# Substitutions in an antibody Fv modelled against an autophagy-related protein

The target is an autophagy-related protein from Mesangiospermae.

Target sequence: MAKSSFKLEHPLERRQAEAARIREKYPDRIPVIVEKAERSDIPDIDKKKYLVPADLTVGQFVYVVRKRIKLSAEKAIFIFVKNTLPSTAAMMSAIYEESKDEDGFLYMTYSGENTFGSM

Starting heavy and light chains, each numbered sequentially: VH: QVQLLESGGKLVKPGGSLRLSCAASGFTFKSHDMIWIRQAPGKGLEWISYIDPDGDTKIYADSLMGRFTISRDNAKNSLYLQMNSLRTEDTAVYYCAREANWVKDDWGPPLYLGHWGQGTLVTVSS VL: DIVMTQSPLSLPVTPGEPASISCRSSQSLLLSNGNSNVEWYLQKPGQSPQLLIYLITIRASGVPDRFSGSGSGTDFTLKISRVEAEDAGVYYCMQDFDDSRTFGGGTKVEIK

Computed backbone of the complex, before any changes:
């Protein structure tokens, strides 16, 4: 699987410490790392770290990502968690409980293609 | 504490030009999208223009017909609106606004307006 | 441009009673991932507007839970479960579909 650049740039101990600290300070929020899939031609995102409300749905968060990358309404975007496309109706808190990383962040990858191999 | 202070509003004649400023403090200005919004007297809100943190993306309401230019100076923590070929219907209070932060500046903000200035009045009249 | 039509234009409300404000867009705001974004702002007398709701349903920080938003497609609603005196002002919806941004015409809420 493609490696997260956030994971490559930051040692596990630092990622764990940051996630633990932010969760303690904002217990009603979900810490998320958003990265572009490798080889996707979709625009880059300007910031990787997001602290989202627990009651935000995946579909609502996809909209936030669309606007951060300035993606026009007619173009598709897909956001993956552990190489799987989650339901847009799912709550981010539920996805976090199921799929958070050992470091305490939820990792999401976005792509312009609905194919896992494009990551 | 986040503060936005607009200035430069005054009486100008139709066809004239005016530059508005918005001084920002209490946050990392260079990390934020900025927006101008106006409100004609007794009327509702009208979105005017958007600029991203680097100034690379600028978007304008169609109603402006290319007469306004948004810009920013991140070294001076300042947002600007250059208004040309002013018309009486441009009479309004002009607000600058910043998106709300969920946490800190190094975390991705939502694209929603959580902080507004107090506004500056532009009057266009003969 | 997408027109946002608010109703009612004026809403007198007794304190403690519920209030409901409607906003209708001139075209569907649906995207492949669901609705885009509808925001609700309150402008209290003599003040700048303040954000109440974004992404249709999410309360901004510090906004009381008596405020809630809902809607889909072309129809969007802001509800106040128990109106308080401090809720007086003009409420605006706003959409930002495809870089277009337009506000509704406003709903003046008066507390009796």
């Amino acid at each position: 699987m493609a490696k997260s650049s956030f994971k490559l740039e930051h040692p596990l101990e630092r990622r764990q410490a940051e996630a633990a600290r932010i969760r303690e300070k904002y217990p009603d929020r979900i810490p998320v790392i958003v990265e572009k899939a490798e080889r996707s031609d979709i625009p880059d995102i300007d910031k990787k770290k997001y602290l989202v409300p627990a009651d935000l749905t995946v579909g609502q968060f996809v909209y936030v990502v669309r606007k951060r990358i300035k993606l026009s309404a007619e173009k598709a975007i897909f956001i993956f968690v552990k190489n799987t496309l989650p339901s847009t109706a799912a709550m981010m808190s539920a996805i976090y409980e199921e799929s958070k990383d050992e470091d305490g962040f939820l990792y999401m990858t976005y792509s312009g293609e609905n194919t896992f191999g494009s990551m | 504490q986040v503060q936005l202070l607009e200035s430069g509003g005054k009486l100008v004649k139709p066809g004239g030009s005016l530059r508005l400023s918005c001084a920002a403090s209490g946050f990392t200005f260079k990390s934020h999208d900025m927006i101008w919004i106006r409100q004609a007297p007794g009327k509702g809100l009208e979105w005017i223009s958007y600029i991203d943190p680097d100034g690379d993306t600028k978007i304008y309401a169609d109603s402006l017909m290319g007469r306004f230019t948004i810009s920013r100076d991140n070294a001076k923590n300042s947002l600007y609106l250059q208004m040309n070929s002013l018309r009486t219907e441009d009479t309004a209070v002009y607000y600058c606004a910043r998106e709300a932060n969920w946490v800190k500046d190094d975390w991705g903000p939502p694209l929603y307006l959580g902080h507004w200035g107090q506004g500056t009045l532009v009057t266009v009249s003969s | 441009d997408i027109v946002m039509t608010q109703s009612p234009l004026s809403l007198p409300v007794t304190p403690g009673e519920p209030a409901s404000i409607s906003c209708r867009s001139s075209q569907s705001l649906l995207l492949s991932n669901g609705n885009s974004n509808v925001e609700w702002y309150l402008q209290k007398p003599g003040q700048s507007p303040q954000l109440l709701i974004y992404l249709i349903t999410i309360r901004a920080s510090g906004v009381p839970d008596r405020f809630s938003g809902s809607g889909s497609g072309t129809d969007f609603t802001l509800k106040i479960s128990r109106v308080e005196a401090e809720d007086a002002g003009v409420y605006y919806c706003m959409q930002d579909f495809d870089d277009s941004r337009t506000f509704g015409g406003g709903t003046k809420v008066e507390i009796k």

All structures and outcomes described here are model predictions, not experimental measurements.

1. The first variant combines light N35S and light I58M. N35, in CDR-L1, has no persistent target contact, while I58, in CDR-L2, rests against target P53, D55 and L56. Predicted binding increases, and the variant becomes the current lead. S35 lies against target G59 and Y63, and M58 trades D55 for Q60. A small serine and a flexible methionine may both settle more easily beside this target helix, but their contributions cannot be separated.

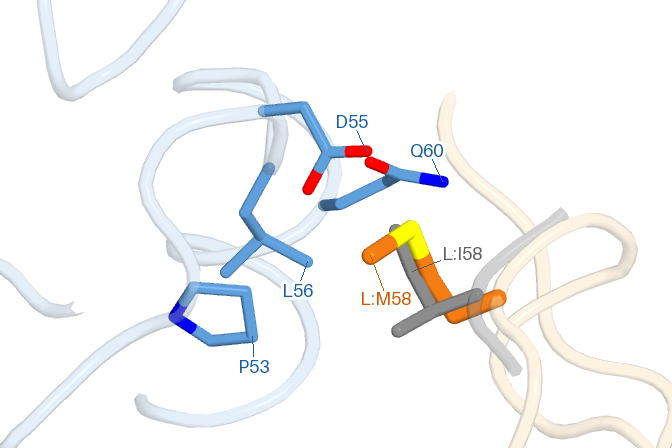
Light I58M is shown with target P53, D55, L56 and Q60, with the old side chain gray, the new one orange and target residues blue. Here and below, any dashes link polar atoms that lie close in one sampled model; some don't hold up in repeat predictions, and the text doesn't count them.

2. Heavy V103I enlarges a CDR-H3 residue that contacts target Y26 and L51. The substitution leaves predicted affinity about unchanged and is not kept. Isoleucine meets the same two residues, suggesting that this hydrophobic patch has room for an extra carbon but no use for it.

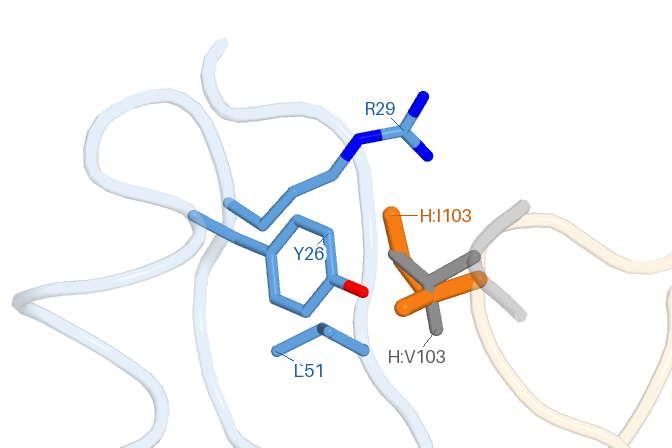
Heavy V103I is shown with target Y26, R29 and L51.

3. Heavy E99D shortens a CDR-H3 residue that forms a salt bridge with target R68. According to the prediction, the binder holds the target about as well as before, and E99 stays. Aspartate makes no lasting target contact, presumably for lack of reach, so the bridge appears to contribute little.

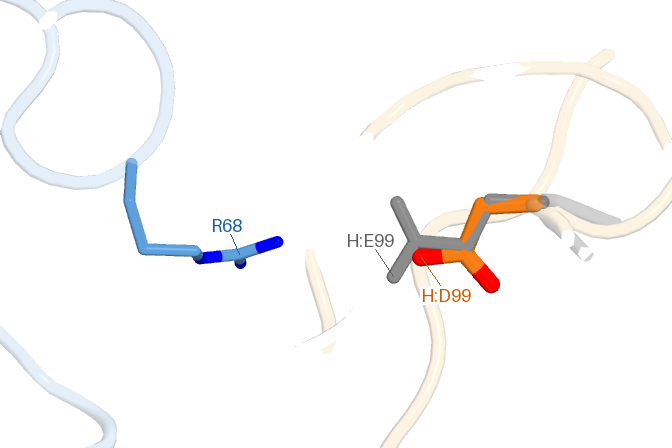
Heavy E99D is shown with target R68.

4. Light L55Q replaces a CDR-L2 leucine that lies against target Q60 and Y63 and hydrogen-bonds to Q60 through its backbone. In the model, the variant falls far short of the current lead and is discarded. Glutamine keeps all these contacts, so they do not explain the loss. One possibility is that partly burying a polar amide beside the tyrosine ring costs hydration that nothing repays.

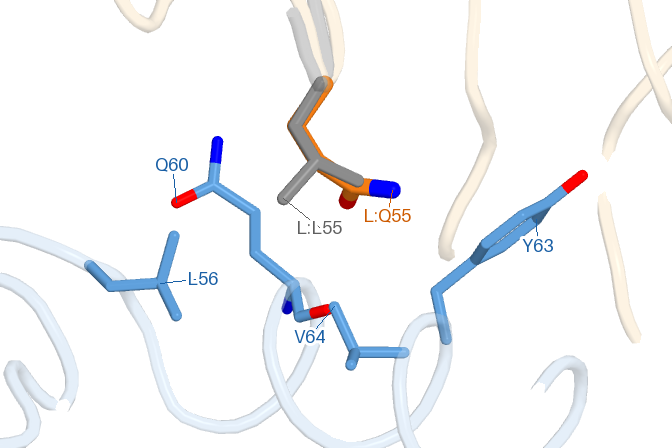
Light L55Q is shown with target L56, Q60, Y63 and V64.

5. Heavy W107Y is paired with light N33D. W107, in CDR-H3, covers target I22, P31, K49, Y50, L51 and F105, whereas N33, in CDR-L1, only grazes target G59, V62 and T88. The pair is predicted to favor complex formation, and both substitutions enter the current lead. Y107 gives up P31 and F105 but hydrogen-bonds to target E18. D33 forms a salt bridge with target R66 and contacts I77, and heavy D105 gains contact with target I22. Either new polar interaction could account for the improvement.

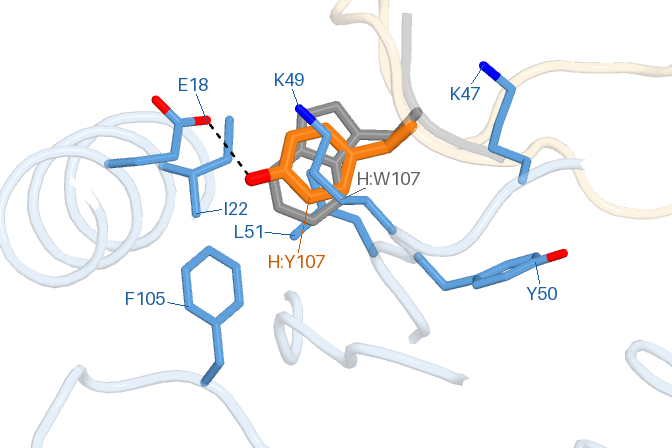
Heavy W107Y is shown with target E18, I22, K47, K49, Y50, L51 and F105.

6. Light S32K is combined with light L55Y. S32, in CDR-L1, hydrogen-bonds to the backbone of target K75, and L55 sits against target Q60 and Y63. The computed change in binding is a decrease, and neither substitution is kept. K32 bonds to the backbone of target E74 instead and contacts E74 and A76. Y55 retains the leucine's contacts and adds target L56 and V64, while light D33 gains contact with target A76 and a hydrogen bond to the I77 backbone. These added contacts do not explain the decline. The tyrosine may crowd the helix, or the lysine may be unwelcome on a basic surface.

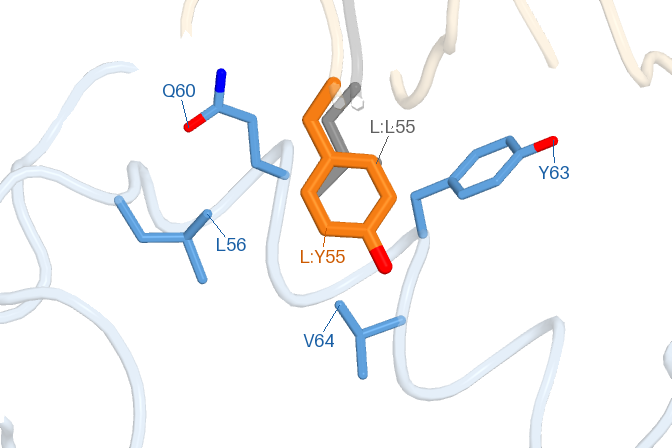
Light L55Y is shown with target L56, Q60, Y63 and V64.

7. Light S36I alters a CDR-L1 residue that only brushes target Y63. Its effect on predicted affinity is negligible, and S36 stays. Isoleucine is equally marginal to the interface, which probably explains the tolerance. Light D33 again picks up target A76 and the I77 backbone, with no evident benefit.

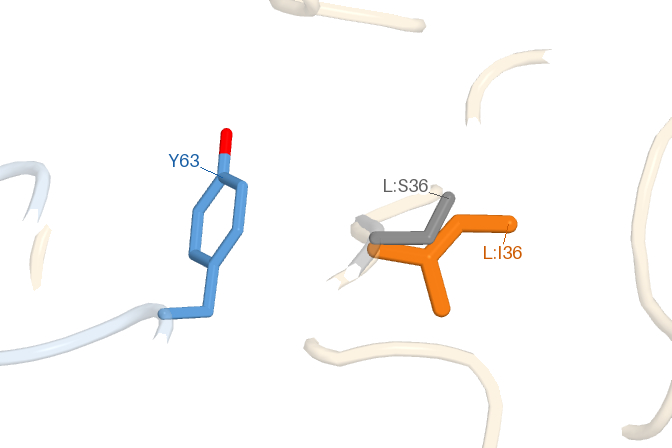
Light S36I is shown with target Y63.

8. Light F97H changes a CDR-L3 ring that rests on target A73. The prediction makes the binder no better or worse at holding the target, so F97 is retained. Histidine makes only glancing contact with target Y63, K67 and A73, and heavy L111 shifts from target R68 to V64. The phenylalanine's contact with a small loop residue seems dispensable.

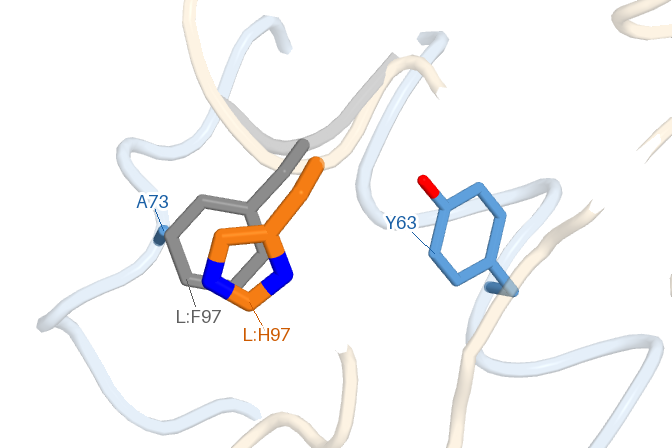
Light F97H is shown with target Y63 and A73.

9. Light M58Q replaces a methionine that, in the current lead, contacts target P53, D55, L56 and Q60. The modelled variant performs like the current lead and is not adopted. Glutamine keeps L56, loses P53 and D55, and hydrogen-bonds to Q60. The bond may offset the lost packing, suggesting that a flexible side chain here need not be hydrophobic.

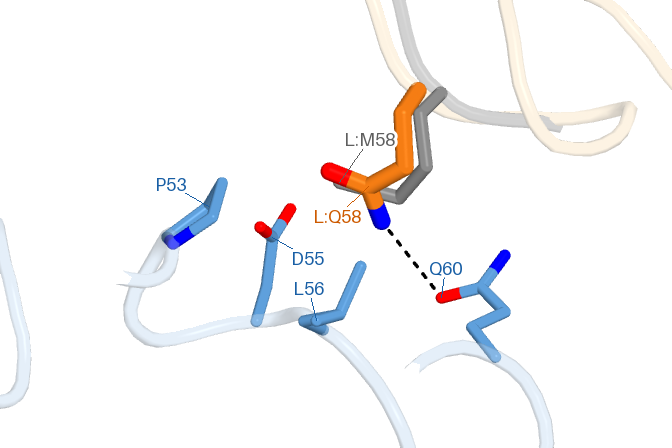
Light M58Q is shown with target P53, D55, L56 and Q60.

10. Light S32I and light M58F are tested together. S32 bonds to the target K75 backbone, and M58 spans target P53, D55, L56 and Q60. The combination is expected to disfavor complex formation and is set aside. I32 contacts target A76 but has no hydroxyl to make the hydrogen bond, and F58 keeps all the methionine's partners except Q60. The lost bond, the rigid ring or both may be responsible.

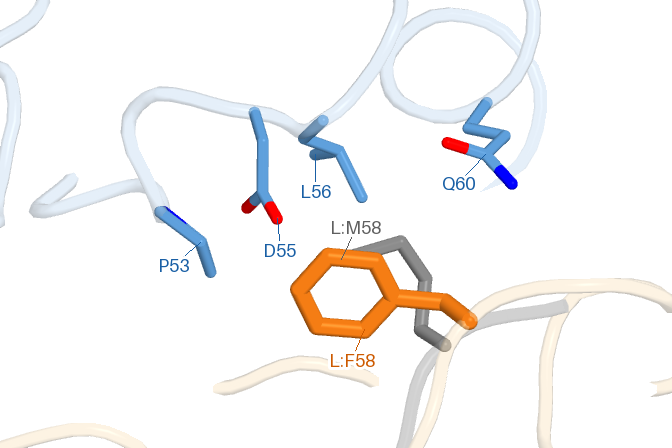
Light M58F is shown with target P53, D55, L56 and Q60.

11. Light S35F is paired with light T57Q. S35 lies against target Y63, and T57, in CDR-L2, hydrogen-bonds to target Q60. Predicted binding decreases, and the current lead stands. F35 contacts target G59 instead of Y63, and Q57 only skims Q60. Light M58 also loses target D55, and light D96 loses its backbone hydrogen bond to target Y63. The larger side chains may disturb the light chain's seating on the helix, though neither can be blamed alone.

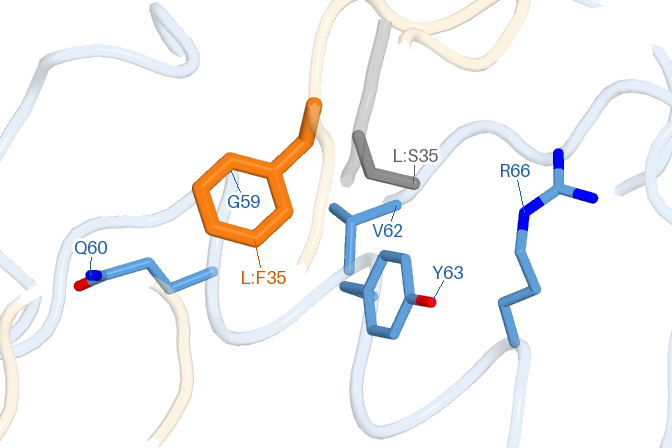
Light S35F is shown with target G59, Q60, V62, Y63 and R66.

12. Light T57H changes the same threonine, the hydrogen-bond partner of target Q60, on its own. The substitution lowers predicted affinity and is not carried forward. Histidine still bonds to Q60, but neighboring light M58 again loses target D55. Both larger replacements at light 57 come with this loss, suggesting that threonine's compact shape matters beyond its hydrogen bond.

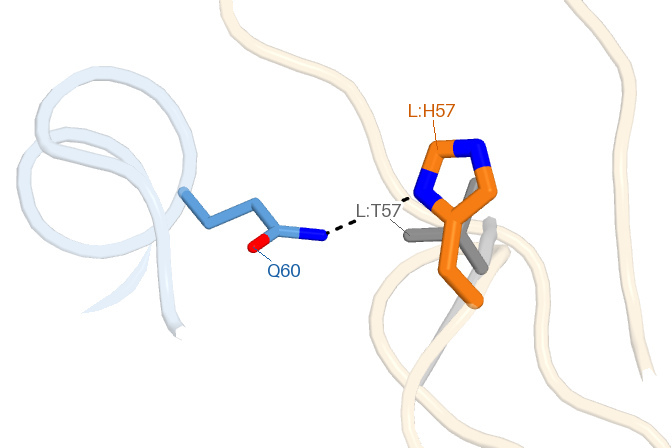
Light T57H is shown with target Q60.

13. Heavy D33E is combined with light L55Y. Heavy D33, in CDR-H1, makes only slight contact with target R68, and L55 lies against target Q60 and Y63. According to the prediction, the binder becomes far worse at holding the target, and both substitutions are dropped. E33 forms a salt bridge with R68, but heavy E99 loses its own, and light D98 loses a backbone hydrogen bond to target K67. Y55 keeps the leucine's contacts and adds target V64. One bridge thus appears merely to replace another. The tyrosine is suspect because both variants carrying it decline, but it is never tested alone.

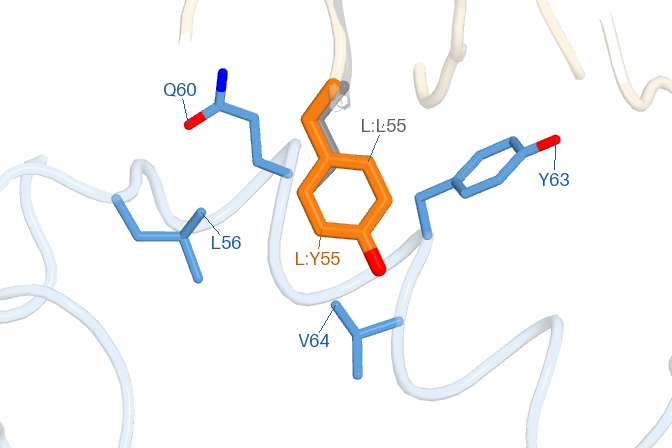
Light L55Y is shown with target L56, Q60, Y63 and V64.

14. Heavy K104D reverses the charge of a CDR-H3 residue that just reaches target Y26. In the model, the variant outperforms the current lead and replaces it. D104 lies only loosely near target R21, I22, K25, Y26 and L51. Heavy V103 gains a backbone hydrogen bond to target Y26 and contact with R29, while heavy D105 loses target I22 and its salt bridges with R21 and K25. With no firm contact from the aspartate itself, the gain plausibly reflects relief of repulsion near these basic residues, or a reseated loop.

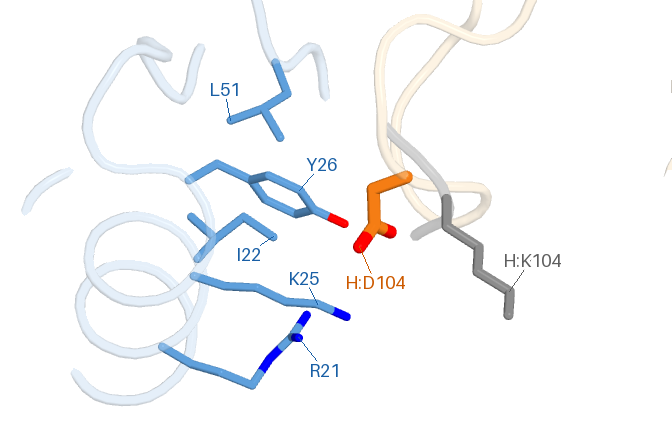
Heavy K104D is shown with target R21, I22, K25, Y26 and L51.

The best design carries heavy K104D and W107Y with light N33D, N35S and I58M. It is predicted to bind far better than the starting design, and its interface is modelled with confidence.

Final sequences: VH: QVQLLESGGKLVKPGGSLRLSCAASGFTFKSHDMIWIRQAPGKGLEWISYIDPDGDTKIYADSLMGRFTISRDNAKNSLYLQMNSLRTEDTAVYYCAREANWVDDDYGPPLYLGHWGQGTLVTVSS VL: DIVMTQSPLSLPVTPGEPASISCRSSQSLLLSDGSSNVEWYLQKPGQSPQLLIYLITMRASGVPDRFSGSGSGTDFTLKISRVEAEDAGVYYCMQDFDDSRTFGGGTKVEIK

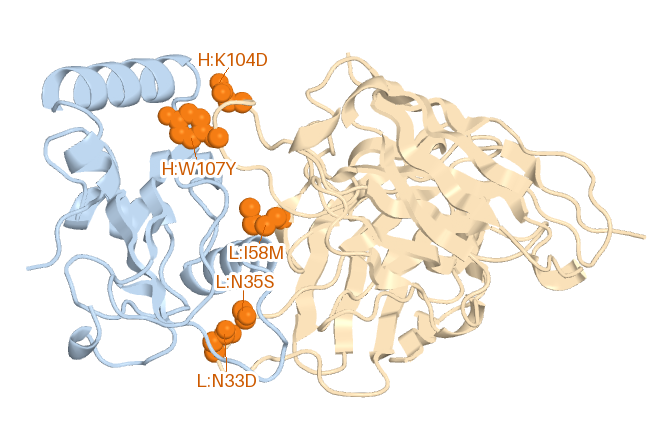
The final complex is shown with the target pale blue, the binder pale orange and the side chains that differ from the start as orange spheres.

The predictions favor a binder that covers two hydrophobic regions of the target and brings acidic residues to their basic surroundings. On the target's K49–P53 strand, CDR-H3 supplies aromatic rings at heavy 102 and 107, valine or isoleucine at 103, and a backbone hydrogen bond from heavy G108 to K49. Heavy W102 and G108 are never varied, so their importance is inferred from contacts alone. Heavy Y107 also bonds to target E18, although its benefit is seen only alongside light D33.

On the target helix bearing Q60 and Y63, the predictions favor leucine at light 55, compact threonine at light 57 and a flexible methionine or glutamine at light 58. Serines at light 32 and 35 are preferred on the evidence of paired substitutions only. Light L31, N37 and D96, also unvaried, complete the contacts around Y63. Among the acids, light D33 pairs with target R66, heavy D52 pairs with target K70, and aspartate is favored over lysine at heavy 104.

The predictions argue against glutamine at light 55 and histidine at light 57 and, less directly, against large aromatic rings at light 35, 55 and 58. Added contacts alone do not signal better predicted binding, and salt bridges to target R68 show no clear benefit.